Mutating a minibinder against a glycerol-3-phosphate responsive antiterminator

The target was the glycerol-3-phosphate responsive antiterminator from Clostridia.

Target sequence: MNETEITEDLKSFPVIPAIRDVNRLDTAISKMSKCIFLLTGNILNIKNIVEHVKRADKRVFLHIDLLEGISKDGMGIKYIAQEIKPDGIITTRANLVNYAKSEGLFTIQRIFVLDSLAVDTAEKSVRNVNPDAIEILPAVIPKVIARVCQRVRHPVIAGGLIEDIDEVEAALREGALAISVTKEDIWDYTF

Starting minibinder: MKMTREELRKQIKRLLKKIGTDIDEDFAKDFYLSLQDNRGDDDVTDEEVDEFLELFKEVAKELR

In silico complex, binder last:
Amino acid sequence: MNETEITEDLKSFPVIPAIRDVNRLDTAISKMSKCIFLLTGNILNIKNIVEHVKRADKRVFLHIDLLEGISKDGMGIKYIAQEIKPDGIITTRANLVNYAKSEGLFTIQRIFVLDSLAVDTAEKSVRNVNPDAIEILPAVIPKVIARVCQRVRHPVIAGGLIEDIDEVEAALREGALAISVTKEDIWDYTF
Amino acid sequence: MKMTREELRKQIKRLLKKIGTDIDEDFAKDFYLSLQDNRGDDDVTDEEVDEFLELFKEVAKELR
């Protein structure tokens, strides 16, 4: 795995399409981002979806907590790494980060951080888990983003609840490397 | 480690008061999974997720 290249691709166009509906995948592929977050899929279709994205020369990160039909354990992660072959995974669960690291996948730990007290807990979790990057949710509390970025050395992606470009700009200003966005009219925005 | 219904209501209220009540189901599912991160690999059932989503909708309606 080339962590530096993946991190550079994540930040190259910092608005990353997050896909909840496979029918919107080709639209996301047409955009400038080099990366796509897949927030949907099942054992029957996910291999073809990942192959499609990779064929279009895009990085694909699979949210495994929401993936249907695959066990959320070491064997499930091994199957994802060996047969599905995303560039990385996104998960809220520390044990799945650990399994994915052992398989050489790029790991994004998803953490909910709602206030300053939660920042301390998040910092401890990130230190113990040591993912390749973190995604903090929601993306719409700029002072929390700033504090997380000040406390951790890991790349920080902000995600969740973005509705307009002002919110994207605020998150970037506070130190997020990239922003995960489901709202399609934001996917084209350049800075 | 399993949170009671009342503990879950508190967590939902805290979230919704901070960020508003117009939240989609996938965000709510992710929130629930993050609250359960100590439970081991496959111990969160679809029934538990569905019950949480109904509670989430109930609390959101109460706060509107």
């Amino acid at each position: 795995m080339n962590e530096t290249e993946i991190t550079e691709d994540l930040k190259s166009f910092p608005v990353i399409p997050a896909i909840r509906d496979v029918n919107r995948l080709d639209t996301a592929i047409s955009k400038m981002s080099k990366c796509i977050f897949l927030l949907t899929g099942n054992i029957l279709n996910i291999k073809n979806i990942v192959e499609h994205v990779k064929r279009a020369d895009k990085r694909v990160f699979l949210h495994i907590d929401l993936l249907e039909g695959i066990s959320k354990d070491g064997m499930g992660i091994k199957y994802i790494a060996q047969e599905i072959k995303p560039d990385g995974i996104i998960t809220t669960r520390a044990n799945l980060v650990n399994y994915a690291k052992s398989e050489g996948l790029f790991t994004i730990q998803r953490i909910f951080v709602l206030d300053s007290l939660a920042v301390d807990t998040a910092e401890k979790s990130v230190r113990n888990v040591n993912p390749d990057a973190i995604e903090i949710l929601p993306a719409v509390i700029p002072k929390v983003i700033a504090r997380v970025c000040q406390r951790v050395r890991h790349p920080v992606i902000a995600g969740g609840l973005i509705e307009d470009i002002d919110e994207v700009e605020a998150a970037l200003r506070e130190g997020a490397l990239a922003i995960s966005v489901t709202k399609e009219d934001i996917w084209d925005y350049t800075f | 480690m399993k949170m009671t219904r009342e503990e879950l209501r508190k967590q939902i209220k805290r979230l919704l008061k901070k960020i508003g009540t117009d939240i989609d189901e996938d965000f709510a599912k992710d929130f629930y999974l993050s609250l359960q991160d100590n439970r081991g690999d496959d111990d969160v059932t679809d029934e538990e997720v569905d019950e949480f989503l109904e509670l989430f909708k109930e609390v959101a309606k109460e706060l509107r």

The structures were computed rather than measured, and each effect on binding reflects how a structure prediction model judged the interface.

The first step, D37→I in the binder's second helix, was predicted to be harmless but no help, so the starting design remained the baseline. The aspartate had only grazed target T92, whereas isoleucine lay against target D65 and R93. Gains may have been offset by losses elsewhere, including the hydrogen bond from binder D30 to target H63.

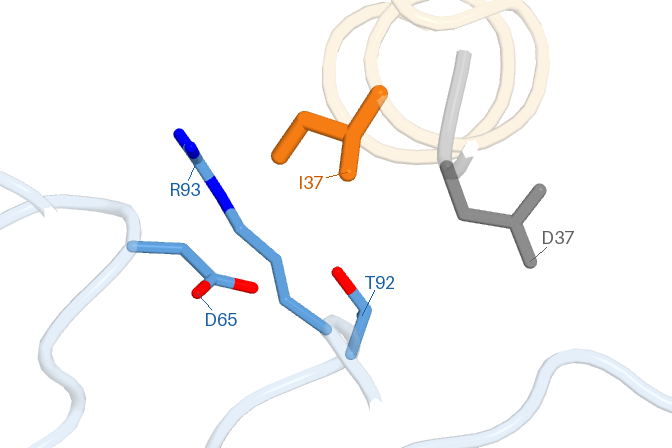
D37→I beside target D65, T92 and R93, with the old side chain in gray, the new one in orange and target residues in blue. In every panel, a dashed line is a polar contact in that particular model; the text counts only contacts that most of the models share.

With F31→G, in the same helix, the modelled interface deteriorated. The phenylalanine had rested on target F112, and without it the binder could not be placed reliably. Glycine removes the ring and tends to loosen a helix, and either effect could have mattered.

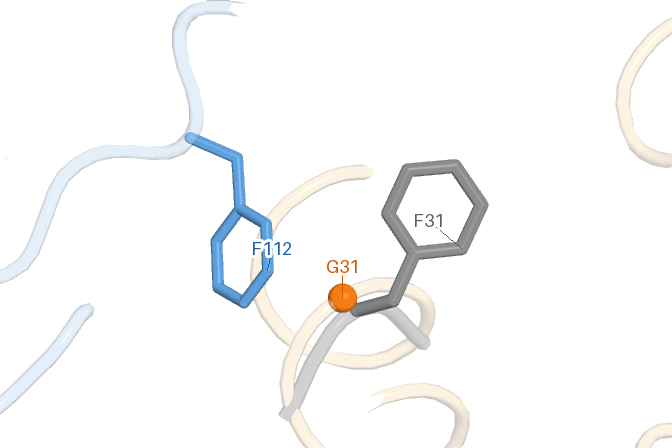
F31→G beside target F112.

K18→R/F27→D/D41→L left the modelled interface about as good as before and was not kept. In the first helix, arginine preserved the contact with target I141 and added a hydrogen bond to the backbone of target L114. Binder position 27 traded a broad hydrophobic contact with target F112, L137, P138, G160 and L161 for a salt bridge to target R20, while loop position 41 stayed peripheral. This suggested that the ring at 27 was dispensable, although the other mutations may have compensated.

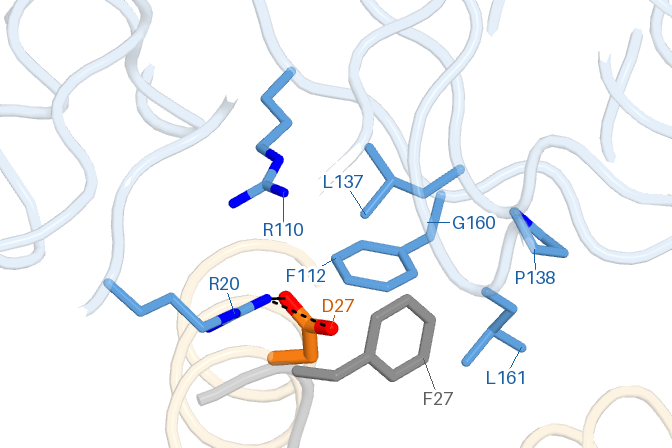
F27→D among target R20, F112, L137, P138 and L161.

Next came K18→W/S34→N/D37→S, which greatly improved the modelled interface and became the baseline. Where lysine had leaned on target I141 alone, tryptophan covered target L114, V140 and I141 and hydrogen-bonded to the L114 backbone, as suits a large nonpolar ring bearing an NH group. Binder N34 kept serine's contacts with target T92 and F112, reached I111 and bonded to the F112 backbone. Binder S37 bonded to the backbone of target T92 and A94. The binder also shifted as a whole, and no single mutation could be given the credit.

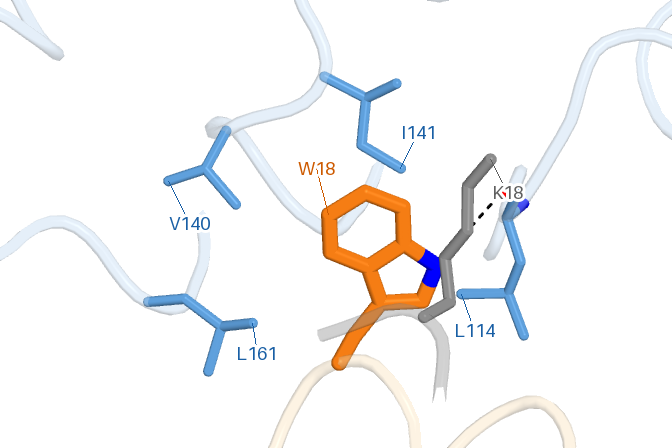
K18→W with target L114, V140, I141 and L161.

D26→Y/D30→P/N34→I was predicted to be very harmful, and left no trustworthy model of the complex. In the baseline, binder D26 had touched target L66, while binder D30 had hydrogen-bonded to target H63 and paired with target R110. Proline could supply neither polar interaction and probably disturbed the helix, and an isoleucine side chain at 34 could not bond to the target backbone.

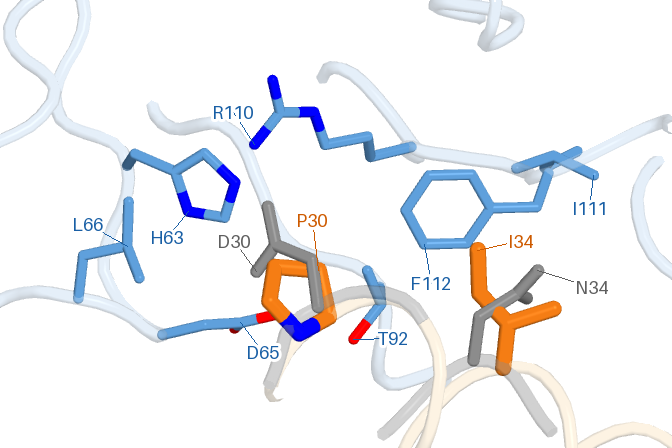
D30→P and N34→I near target H63, T92, R110 and F112.

The modelled interface deteriorated with I19→Y in the first helix. Tyrosine kept isoleucine's contact with target L161 and added target P138, but binder D24 lost its salt bridge to target R20, and binder K29 its bond to the backbone of target D65. Other hydrogen bonds appeared, so the contacts gave no clear explanation. Perhaps the larger ring fitted only by unsettling its surroundings.

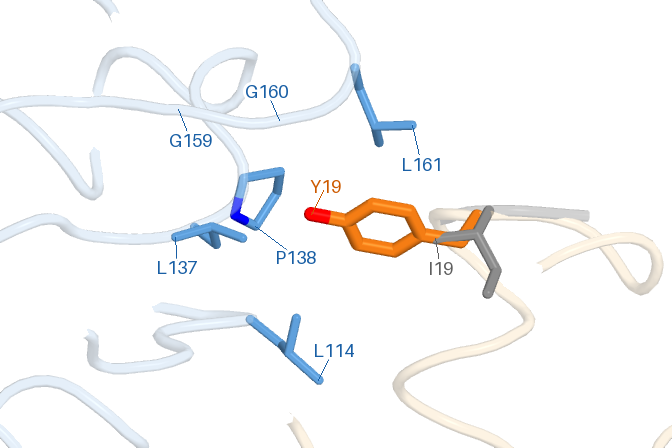
I19→Y near target L114, P138 and L161.

The combination I19→Y/F31→Y/D42→E was predicted to do severe harm. Binder Y19 spread over more of the target and Y31 retained target F112 and L114, but the binder shifted, and its W18 no longer lay against target L114 and V140. In the binder's loop, glutamate lost the hydrogen bonds that D42 had made to the backbone of target A94 and N95, possibly because its carboxylate reached too far.

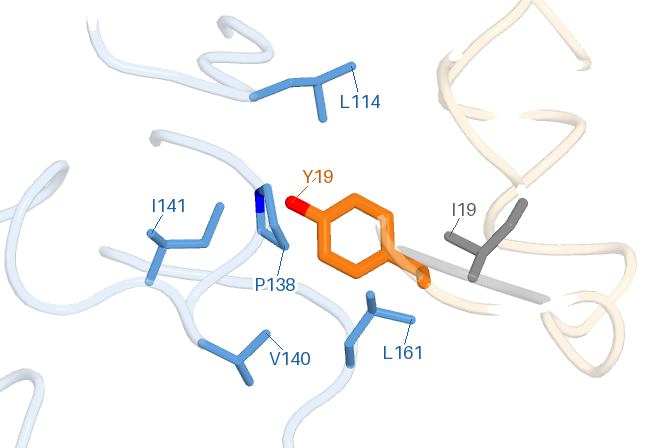
I19→Y among target L114, P138, V140, I141 and L161.

After R14→F/W18→M/F31→K, the modelled interface deteriorated sharply, and the binder had no dependable placement. The mutations removed the arginine that paired with target D115, the tryptophan over target V140 and I141, and the ring against target F112 and L114. A lysine facing that nonpolar surface was probably costly, though its share could not be separated.

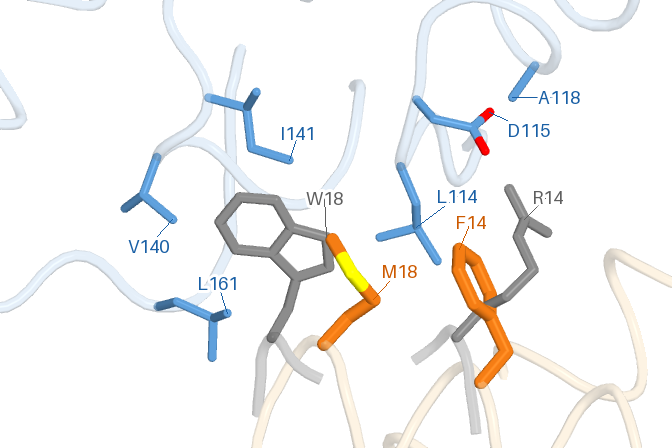
R14→F and W18→M with target L114, D115, V140 and I141.

F27→I, in the second helix, was predicted to be helpful and was carried into the baseline. Phenylalanine had touched target F112, L137 and L161, whereas isoleucine touched only F112. A smaller footprint does not itself explain a gain, but a compact hydrophobic residue may have sat more comfortably here.

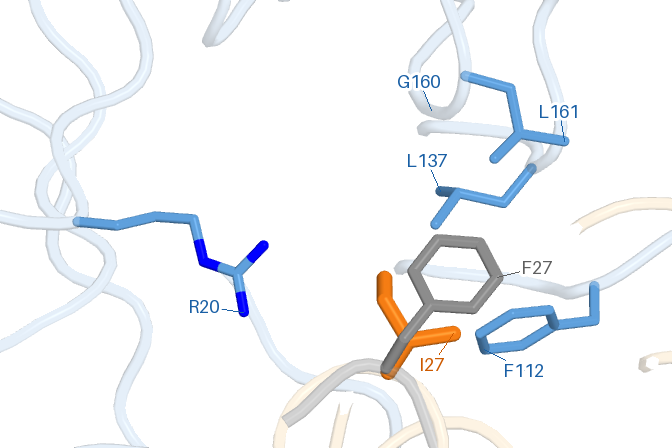
F27→I beside target F112, L137 and L161.

R14→K/L15→K/K29→P caused a large deterioration in the modelled interface, with no convincing arrangement of the two chains. Lysine at 14 preserved the charge facing target D115, but lysine at 15 put a charge where leucine had nestled against target F112 and L114. Proline at 29 removed a hydrogen bond to the backbone of target D65 and may have distorted the second helix.

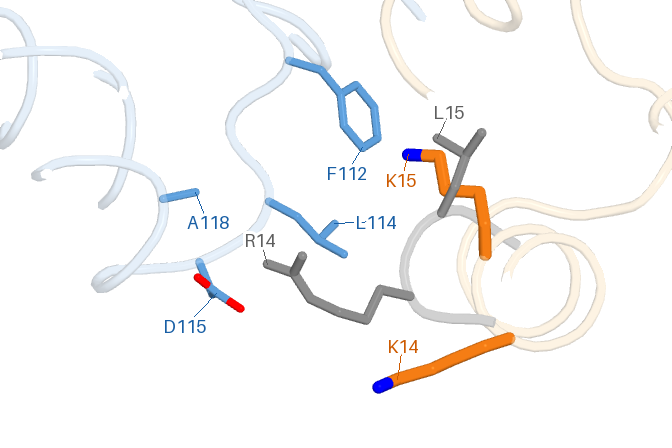
R14→K and L15→K near target F112, L114 and D115.

For D24→S/K29→R/D42→F, the predicted effect was strongly harmful. Serine gave up the salt bridge to target R20, and arginine merely brushed target L66 instead of bonding to the D65 backbone. Phenylalanine still lay against target A94 and N95 but could not accept their backbone hydrogen bonds. Together these losses suggested that the polar contacts around the hydrophobic centre mattered.

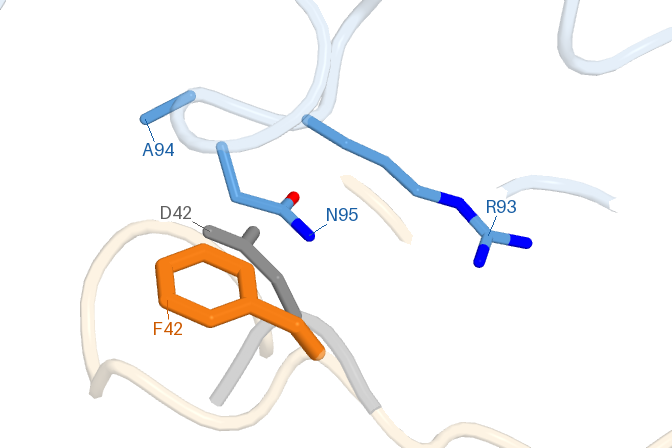
D42→F beside target R93, A94 and N95.

I19→Y was then tried on the current baseline, where it improved the modelled interface and was retained. Isoleucine had contacted only target L161, whereas tyrosine spanned target F112, P138 and L161. The sole difference from the earlier single mutation was that the binder now had I27 in place of F27. The smaller neighbour plausibly left room for tyrosine to reach target F112.

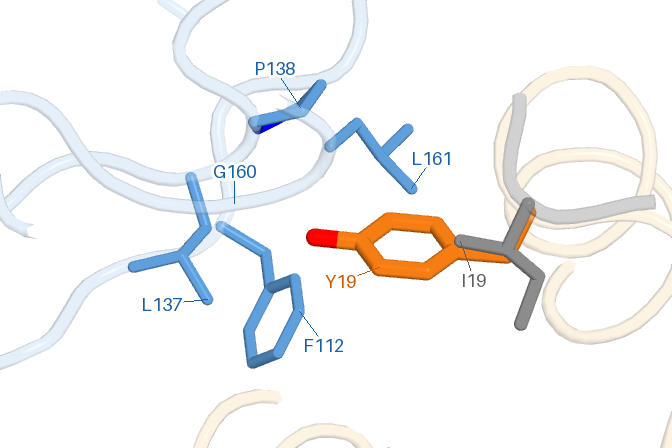
I19→Y with target F112, P138 and L161.

Restoring the original lysine with W18→K was predicted to be highly harmful. Lysine still touched target L114 and I141, but lost target P138 and V140 and the hydrogen bond to the L114 backbone. Binder Y19 also slipped off target F112. This step isolated the tryptophan's importance, at least in this background.

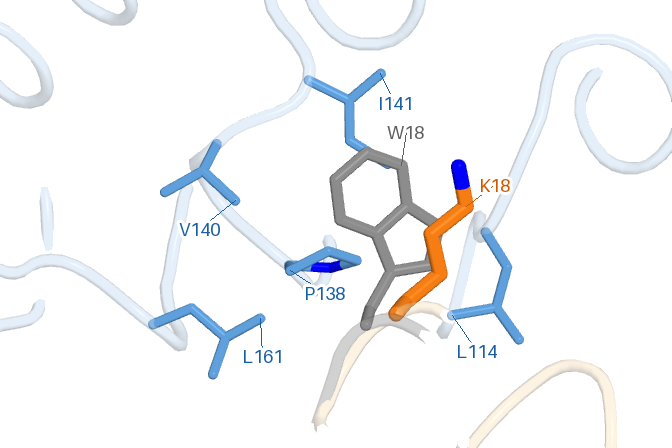
W18→K among target L114, P138, V140 and I141.

With L15→H/L33→Y/N34→Q, the modelled interface deteriorated. Histidine kept target F112 but lost leucine's contact with target L114. Binder Y33 still lay along target D65 and R93, and binder Q34 reproduced asparagine's contacts. A more polar residue at 15 may have contributed, as may indirect losses such as the contact between binder N38 and target T121.

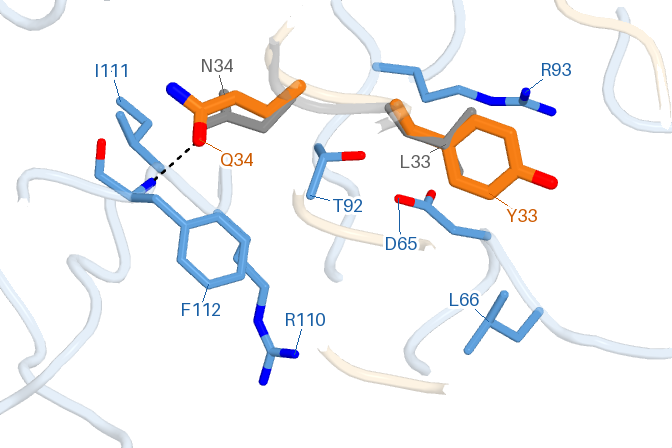
L33→Y and N34→Q near target D65, T92, R93, I111 and F112.

W18→F/Y19→E/F31→L was predicted to be very harmful. Phenylalanine retained target V140 and I141 but lacked the NH needed to bond to the L114 backbone. Glutamate held only target L161, bringing a charge to a nonpolar patch, and leucine kept target F112 but not L114. The hydrophobic centre seemed to have thinned at every mutated position.

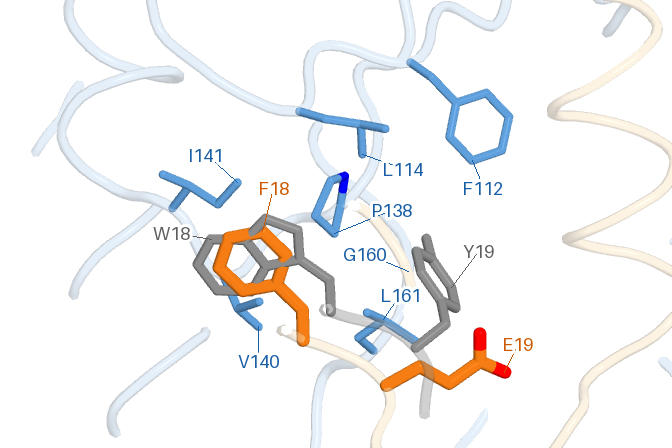
W18→F and Y19→E with target F112, L114, P138, V140, I141 and L161.

The best design carried K18→W/I19→Y/F27→I/S34→N/D37→S, and its interface was confidently modelled and predicted to be far better than that of the starting design.

Final sequence: MKMTREELRKQIKRLLKWYGTDIDEDIAKDFYLNLQSNRGDDDVTDEEVDEFLELFKEVAKELR

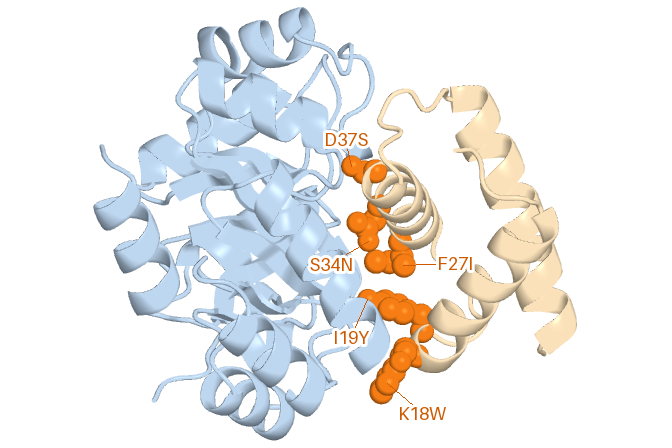
The whole final complex, with the target in pale blue, the binder in pale orange and side chains that differ from the start as orange spheres.

The predictions favored a binder that covered the target's hydrophobic patch of F112, L114, P138, V140, I141 and L161 with well-fitted, largely nonpolar side chains. On the binder, that meant tryptophan at 18, leucine at 15, phenylalanine at 31, and tyrosine at 19 when paired with the compact isoleucine at 27. Around this centre they favored short polar residues that bonded to the target backbone, namely binder N34, S37 and D42. They also favored matching charges, with binder R14 facing target D115, binder D24 and D26 facing target R20, and binder D30 facing target R110, although these were tested only in groups. The things to avoid were shrinking binder positions 18 or 31, combining tyrosine at 19 with phenylalanine at 27 and, judging from the combined mutations, placing charges at 15, 19 or 31 or prolines in the second helix.